Reading a nanobody interface, swap by swap

How does a binder cover a surface that mixes greasy side chains, charges and loop backbone? That is the problem posed by this site on a bacterial plasmid stabilization system protein. All structures and outcomes here come from evaluating computer models, and none is measured.

The target sequence is: MLEIGFKPSFIKQFKQLEKDLRQEVEEKIELLKDKRNHATLKVHKLHGPLPGYWSFSVNYKTKIVFEQSGNEIVLLAIGNHDVYKN

The starting nanobody (VHH) is: EVQLVESGGGLVKPGGSLRLSCAASGFTLDDFPSAWFRQAPGKEREFVSAIRVSGRTYYADSVKGRFTISRDNAKNSLYLQMNSLRAEDTAVYYCAADIPYFADGEWDTTLVWGQGTLVTVSS

Predicted complex (target, then binder):
Amino acid sequence: MLEIGFKPSFIKQFKQLEKDLRQEVEEKIELLKDKRNHATLKVHKLHGPLPGYWSFSVNYKTKIVFEQSGNEIVLLAIGNHDVYKN
Amino acid sequence: EVQLVESGGGLVKPGGSLRLSCAASGFTLDDFPSAWFRQAPGKEREFVSAIRVSGRTYYADSVKGRFTISRDNAKNSLYLQMNSLRAEDTAVYYCAADIPYFADGEWDTTLVWGQGTLVTVSS
Repeated sequence: MLEIGFKPSFIKQFKQLEKDLRQEVEEKIELLKDKRNHATLKVHKLHGPLPGYWSFSVNYKTKIVFEQSGNEIVLLAIGNHDVYKN
Repeated sequence: EVQLVESGGGLVKPGGSLRLSCAASGFTLDDFPSAWFRQAPGKEREFVSAIRVSGRTYYADSVKGRFTISRDNAKNSLYLQMNSLRAEDTAVYYCAADIPYFADGEWDTTLVWGQGTLVTVSS
């Protein structure tokens, strides 16, 4: 089981989500702790000059970027495709 | 505006030491992976060292054991302590931060670069 950490900015975004989406995020974070679920969550590396960014899908329009180091995951930010990119 | 500014470069003799600094403004450096790269004359820019959000550090084989990356979150700054310097370490050293952004339903990243600071290792 992987250990999950949270950046303060992630926590702030999480608290601003609607209740149903918060519940869905919590469920997917629990699944993320077990590497056997990573294919279902569509876990993949981001392409970039520095390795170490990863993404997983909460649902078809909501994805979370994270960093993984050994047995630890640090959740960094929540992206929502649909409309409200400020 | 987001900005990285390197300082601390100079002329140093082989075997000497130098400490590079990189001050970030317009964003919190601790929220993103950051790194040092270098470019020697006539060569491509190459990776030197990185520190991740978790704090885990990475080094190119050529500098491992001699260079130490660190950051000071209170000063919003990244550092590179360079010891046992060699002539082949001569280069312009660049600070970079790898910033994620969400667009078109996908996460991607972009690099923010500093202007560079010259390190010359010469007898």

Numbering runs sequentially along each chain, with no antibody scheme. Each step is compared with the reference, the best design so far, which at first is the starting nanobody.

Q: What happens with leucine in place of Asp98 and tryptophan in place of Phe102, both in the binder's CDR3 loop?

A: The pair ranks worse. Leucine keeps aspartate's contacts with target Leu50 and Tyr53, while tryptophan keeps phenylalanine's packing and adds a hydrogen bond to the backbone of target Asn80. These contacts do not explain the decline, and neither swap can be blamed alone.

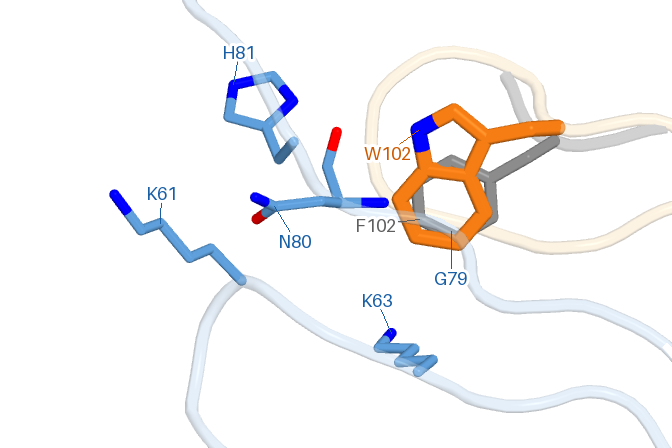
Tryptophan in place of Phe102 near target Lys63, Gly79, Asn80 and His81, with the old side chain gray, the new one orange and target residues blue. Only one of the repeated predictions is pictured each time, with dashes for its possible hydrogen bonds; a bond that most other predictions lack is treated as absent in the text.

Q: What about leucine in place of Arg52 in CDR2, with arginine in place of Asp98?

A: This step is expected to enhance affinity and becomes the reference. Leu52 gives up a salt bridge to target Glu67 and hydrogen bonds to the target backbone, but rests against target Pro51 and Glu67. Arg98 adds hydrogen bonds to the backbone of target Leu46, His47 and Leu50. Its longer reach may suit that loop, although the credit belongs to the pair.

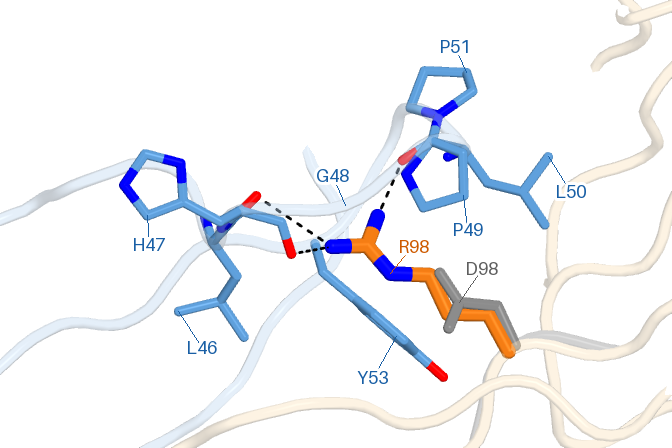
Arginine in place of Asp98, beside target Leu46 through Pro51 and Tyr53.

Q: How does tyrosine in place of Arg98 fare?

A: It ranks worse. Tyrosine still hydrogen-bonds to the target loop, at His47 and Gly48, but binder Ala35 and Phe37 lose touch with target Leu50. The rigid ring may disturb the fit around it.

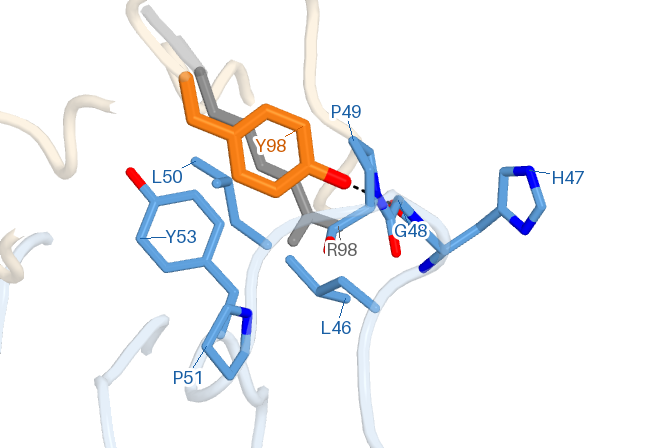
Tyrosine in place of Arg98, with target His47, Gly48, Pro49 and Leu50.

Q: What follows from histidine in place of both Pro33 in CDR1 and Asp104 in CDR3?

A: The design ranks better, and both swaps carry forward. Proline simply lies against target Tyr53. His33 keeps that contact, bonds to Tyr53 through its own backbone, hydrogen-bonds to the backbone of target Gly52 and touches target Glu67. Position 104 only grazes target His81 either way, so His33 is the likelier contributor, though this step does not isolate it.

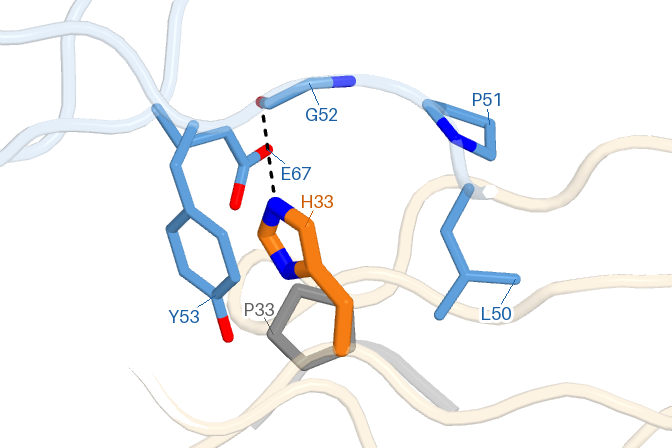
Histidine in place of Pro33, with target Gly52, Tyr53 and Glu67.

Q: And tyrosine in place of Pro100, in CDR3?

A: This swap is expected to enhance affinity, and it joins the reference. Proline covers target Tyr53 and Val65, whereas tyrosine also reaches Leu76 and Ala77. The larger ring plausibly buries more of this hydrophobic strand surface. Elsewhere, binder Asp30 regains a salt bridge to target Lys7.

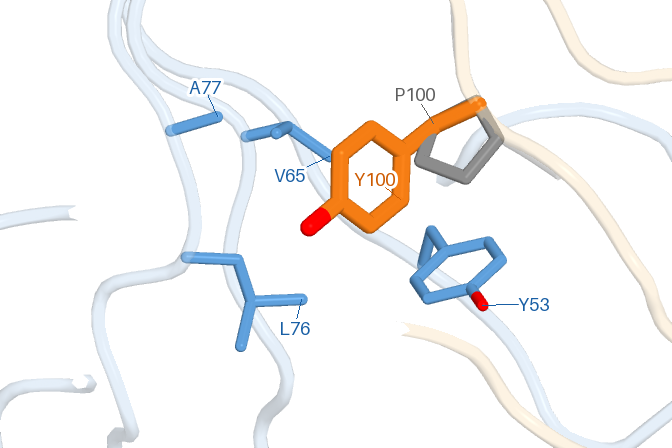
Tyrosine in place of Pro100, with target Tyr53, Val65, Leu76 and Ala77.

Q: What comes of asparagine in place of Tyr58 in CDR2, together with glutamate in place of Arg98?

A: The ranking is about the same, so the reference stays. Asn58 largely loses tyrosine's contact with target Pro51, and salt bridges to target Lys7 and Lys63 disappear elsewhere. Glu98 hydrogen-bonds to the target backbone at Leu50 instead of Leu46 and His47. Tolerance of this charge reversal suggests that position 98 need not be positive.

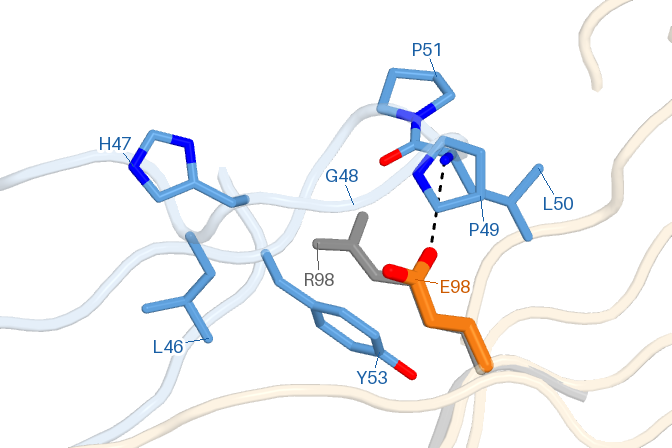
Glutamate in place of Arg98, near target Leu46, His47, Leu50 and Tyr53.

Q: What does lysine in place of Arg98 do?

A: Predicted affinity hardly changes, and arginine stays. Lysine lies against the same target residues, Gly48, Leu50 and Tyr53, and finds a backbone partner at Pro49. The loop seems to offer a flexible polar side chain several ways to bond.

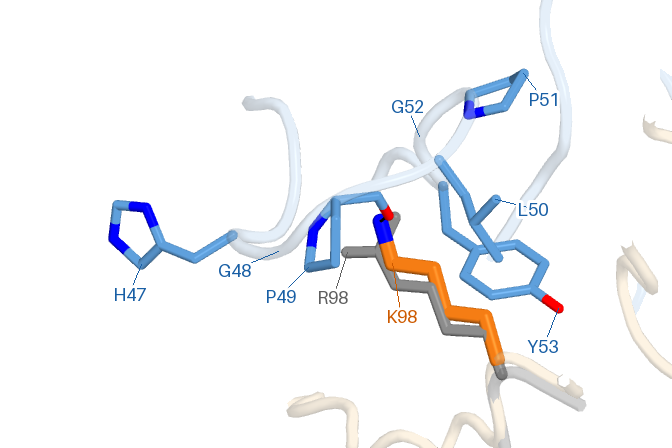
Lysine in place of Arg98, with target Gly48, Pro49, Leu50 and Tyr53.

Q: How about serine in place of Asp31 in CDR1, plus aspartate in place of Tyr100?

A: This ranks far worse. In the reference, Asp31 pairs with target Lys7 and Tyr100 covers the hydrophobic strand patch. The variant cannot be placed reliably on the target, so its contacts are unknown. Removing a salt bridge and putting a charge against greasy residues could each be costly.

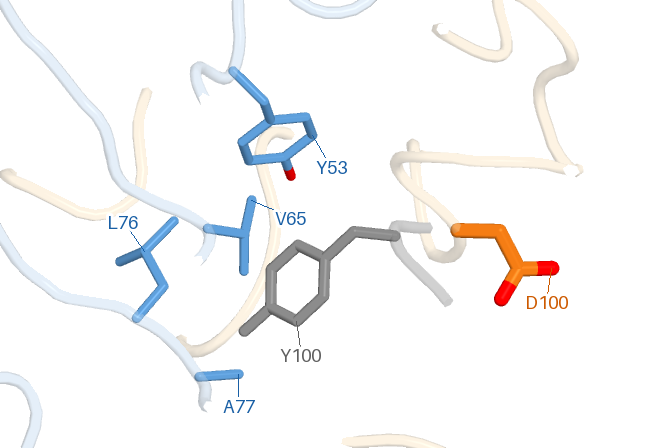
Aspartate in place of Tyr100, overlaid on the reference's pose, with target Tyr53, Val65, Leu76 and Ala77.

Q: Where does arginine in place of Ser54, in CDR2, leave the design?

A: It is expected to reduce affinity. Serine hydrogen-bonds to target Glu67 through both backbone and side chain. Arginine trades those bonds for packing against target Glu67 and Val74 and a salt bridge to Glu72, while binder Leu52 and Arg56 lose contacts. The new charge pair apparently cannot replace serine's close fit.

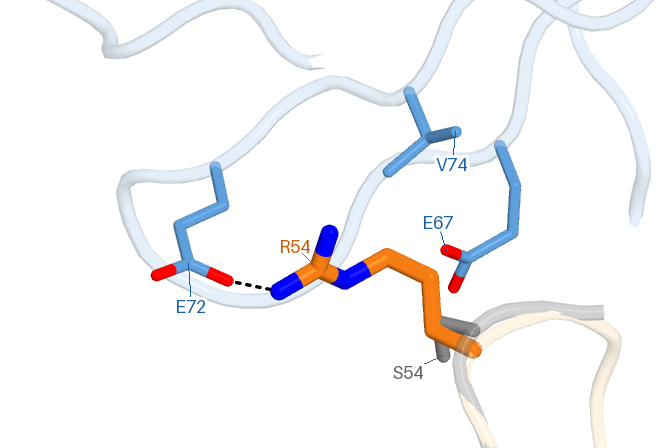
Arginine in place of Ser54, with target Glu67, Glu72 and Val74.

Q: What is the effect of glutamine in place of Arg98?

A: It ranks about level with the reference and is not kept. Glutamine preserves the packing against target Gly48, Leu50 and Tyr53 and hydrogen-bonds to the Leu50 backbone. Since it is neutral, reach and polarity again appear to matter more than charge.

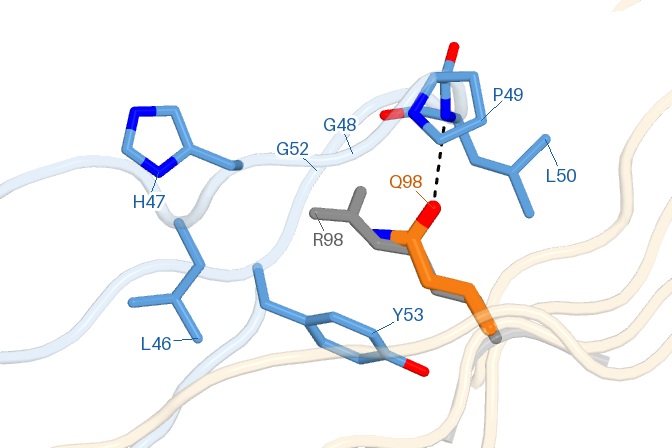
Glutamine in place of Arg98, beside target Gly48, Leu50 and Tyr53.

Q: What if the binder has valine in place of His33?

A: Little change in affinity is expected, and histidine remains. Valine loses the bond to target Gly52 but touches target Leu50 and keeps its backbone hydrogen bond to Tyr53. Both residues have a backbone NH, which proline lacks, and that may count for more than the side chain.

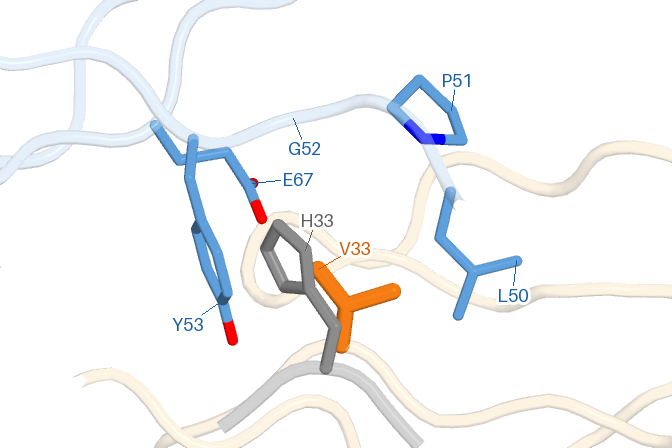
Valine in place of His33, with target Leu50, Gly52, Tyr53 and Glu67.

Q: How do glutamine in place of Glu106 and methionine in place of Leu111, both in CDR3, compare?

A: They rank about the same, leaving the reference as it is. Gln106 loses the salt bridge to target Lys63, while Met111 touches target Pro49 as leucine does. That bridge looks dispensable, unless the two swaps offset each other.

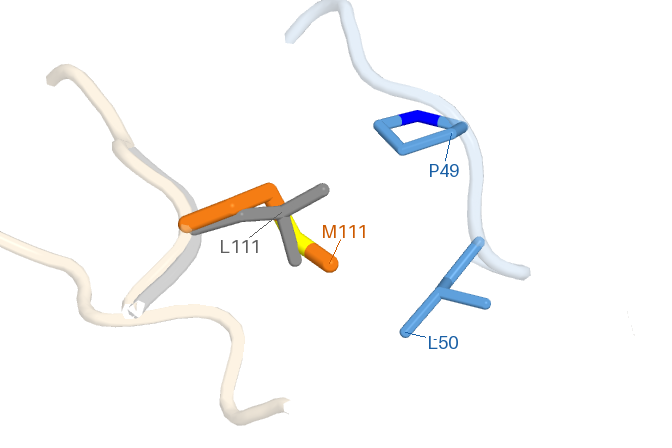
Methionine in place of Leu111, with target Pro49 and Leu50.

Q: What happens with tryptophan in place of Arg98?

A: It is expected to reduce affinity sharply. Tryptophan leans on target Pro49 and Leu50 but loses the hydrogen bonds to the loop and to Tyr53. Binder Asp30 and Asp31 also lose their salt bridges to target Lys7, suggesting that the bulky ring shifts the wider interface.

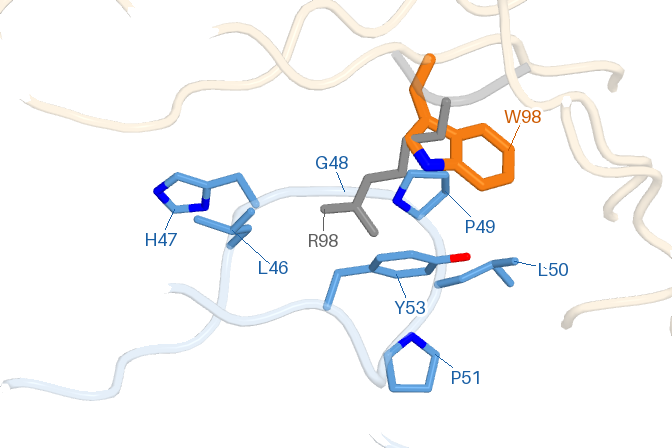
Tryptophan in place of Arg98, near target Pro49, Leu50 and Tyr53.

Q: And glutamine in place of Phe102?

A: The variant ranks worse. Phenylalanine lies across target Gly79 and Asn80, while glutamine packs only against Gly79 and hydrogen-bonds to the Asn80 backbone. A flat nonpolar face may serve this spot better than an added polar bond.

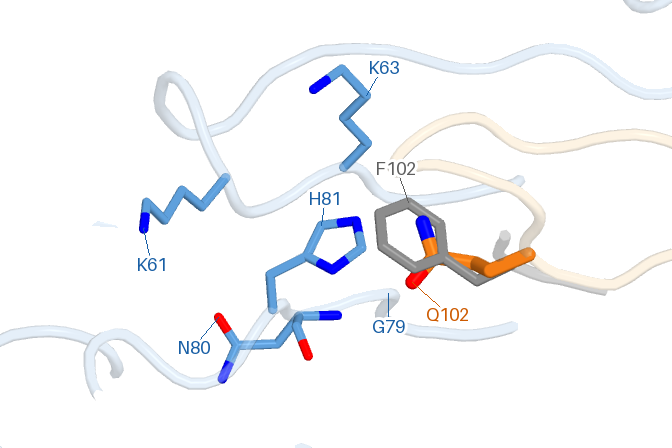
Glutamine in place of Phe102, with target Gly79, Asn80 and His81.

Q: What does alanine in place of His104 bring?

A: The ranking holds roughly steady, and the reference is kept. Histidine only brushes target His81, and alanine has no consistent contact. This supports the inference that the earlier gain from two histidines comes mainly from position 33.

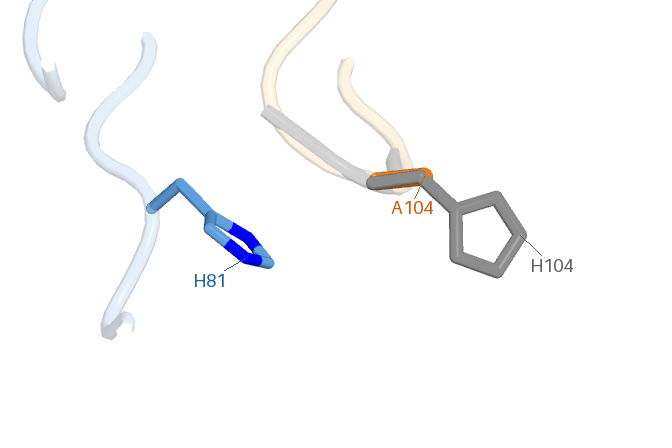
Alanine in place of His104, with target His81.

Q: How does threonine in place of Phe102 turn out?

A: This swap is expected to reduce affinity. Threonine touches and hydrogen-bonds to target His81 but gives up Gly79 and Asn80, and binder Trp107 loses contact with target Ile64. It is probably too small to cover the same surface as the ring.

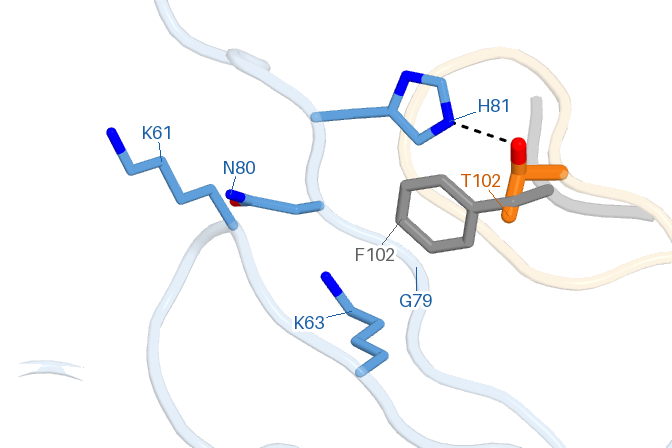
Threonine in place of Phe102, near target Gly79, Asn80 and His81.

Q: What about leucine in place of Arg98, with no other swap?

A: It ranks far worse. Modelling gives no dependable arrangement of the complex, so there are no new contacts to read. Leucine's side chain cannot replace arginine's hydrogen bonds to the backbone of target Leu46 and His47, which is a plausible cause.

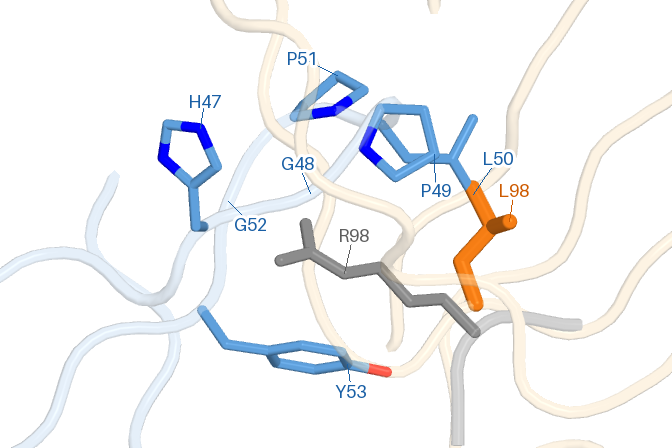
Leucine in place of Arg98, overlaid on the reference's pose, with target His47 through Tyr53.

Q: What results from glutamate in place of Asp30 in CDR1 and asparagine in place of Trp107 in CDR3?

A: Together they are expected to reduce affinity greatly. Trp107 packs among target Leu46, Lys63 to Val65 and Ala77 to Gly79, and hydrogen-bonds to the Lys63 backbone. Asparagine touches only target His47. Glu30 also loses aspartate's bonds to target Lys7. The missing tryptophan packing seems the larger loss, but the swaps are not tested separately.

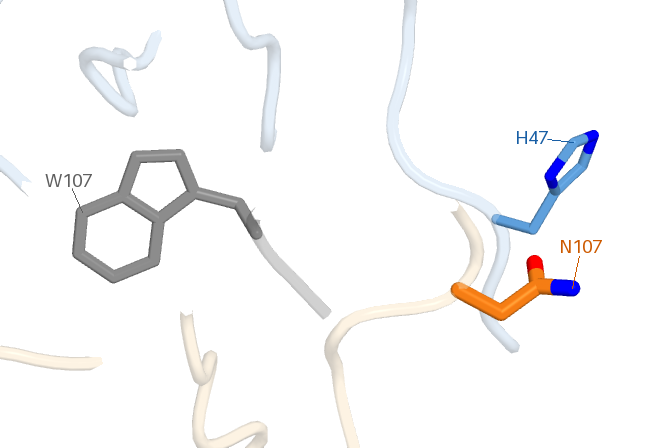
Asparagine in place of Trp107, with the reference overlaid on the new pose and target His47 drawn.

The best design in the series carries His33, Leu52, Arg98, Tyr100 and His104. It ranks far better than the start, and its interface is predicted with confidence.

Its sequence is: EVQLVESGGGLVKPGGSLRLSCAASGFTLDDFHSAWFRQAPGKEREFVSAILVSGRTYYADSVKGRFTISRDNAKNSLYLQMNSLRAEDTAVYYCAARIYYFAHGEWDTTLVWGQGTLVTVSS

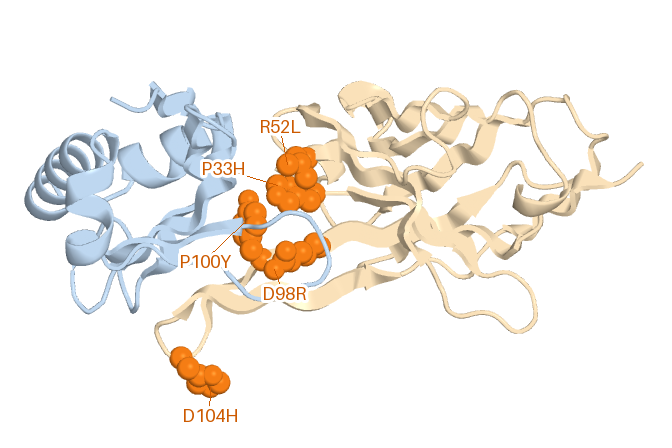
The whole final complex, with the target pale blue, the binder pale orange and side chains that differ from the start as orange spheres.

What, then, does this target want? The predictions favor aromatic coverage from CDR3: Tyr100 over the target's Tyr53, Val65, Leu76 and Ala77, Phe102 across its Gly79 and Asn80, and probably Trp107 against its strands. At binder position 98 they favor a long, flexible, polar side chain that can hydrogen-bond to the backbone of the target's Leu46 to Leu50 loop. Arginine, lysine and glutamine rank alike, as does glutamate in a paired swap.

Around that core, the models favor a small hydrogen-bonding serine at binder position 54, facing target Glu67, and apparently a free backbone NH at position 33. Binder Leu52 and the aspartates at 30 and 31 are reasonable to keep, though each is tested only in a pair, while positions 58, 104, 106 and 111 appear more forgiving. The predictions argue against leucine or aromatic rings at 98, glutamine or threonine at 102, arginine at 54 and probably a negative charge at 100. An added hydrogen bond or salt bridge is no guarantee of a better ranking when it costs an existing fit.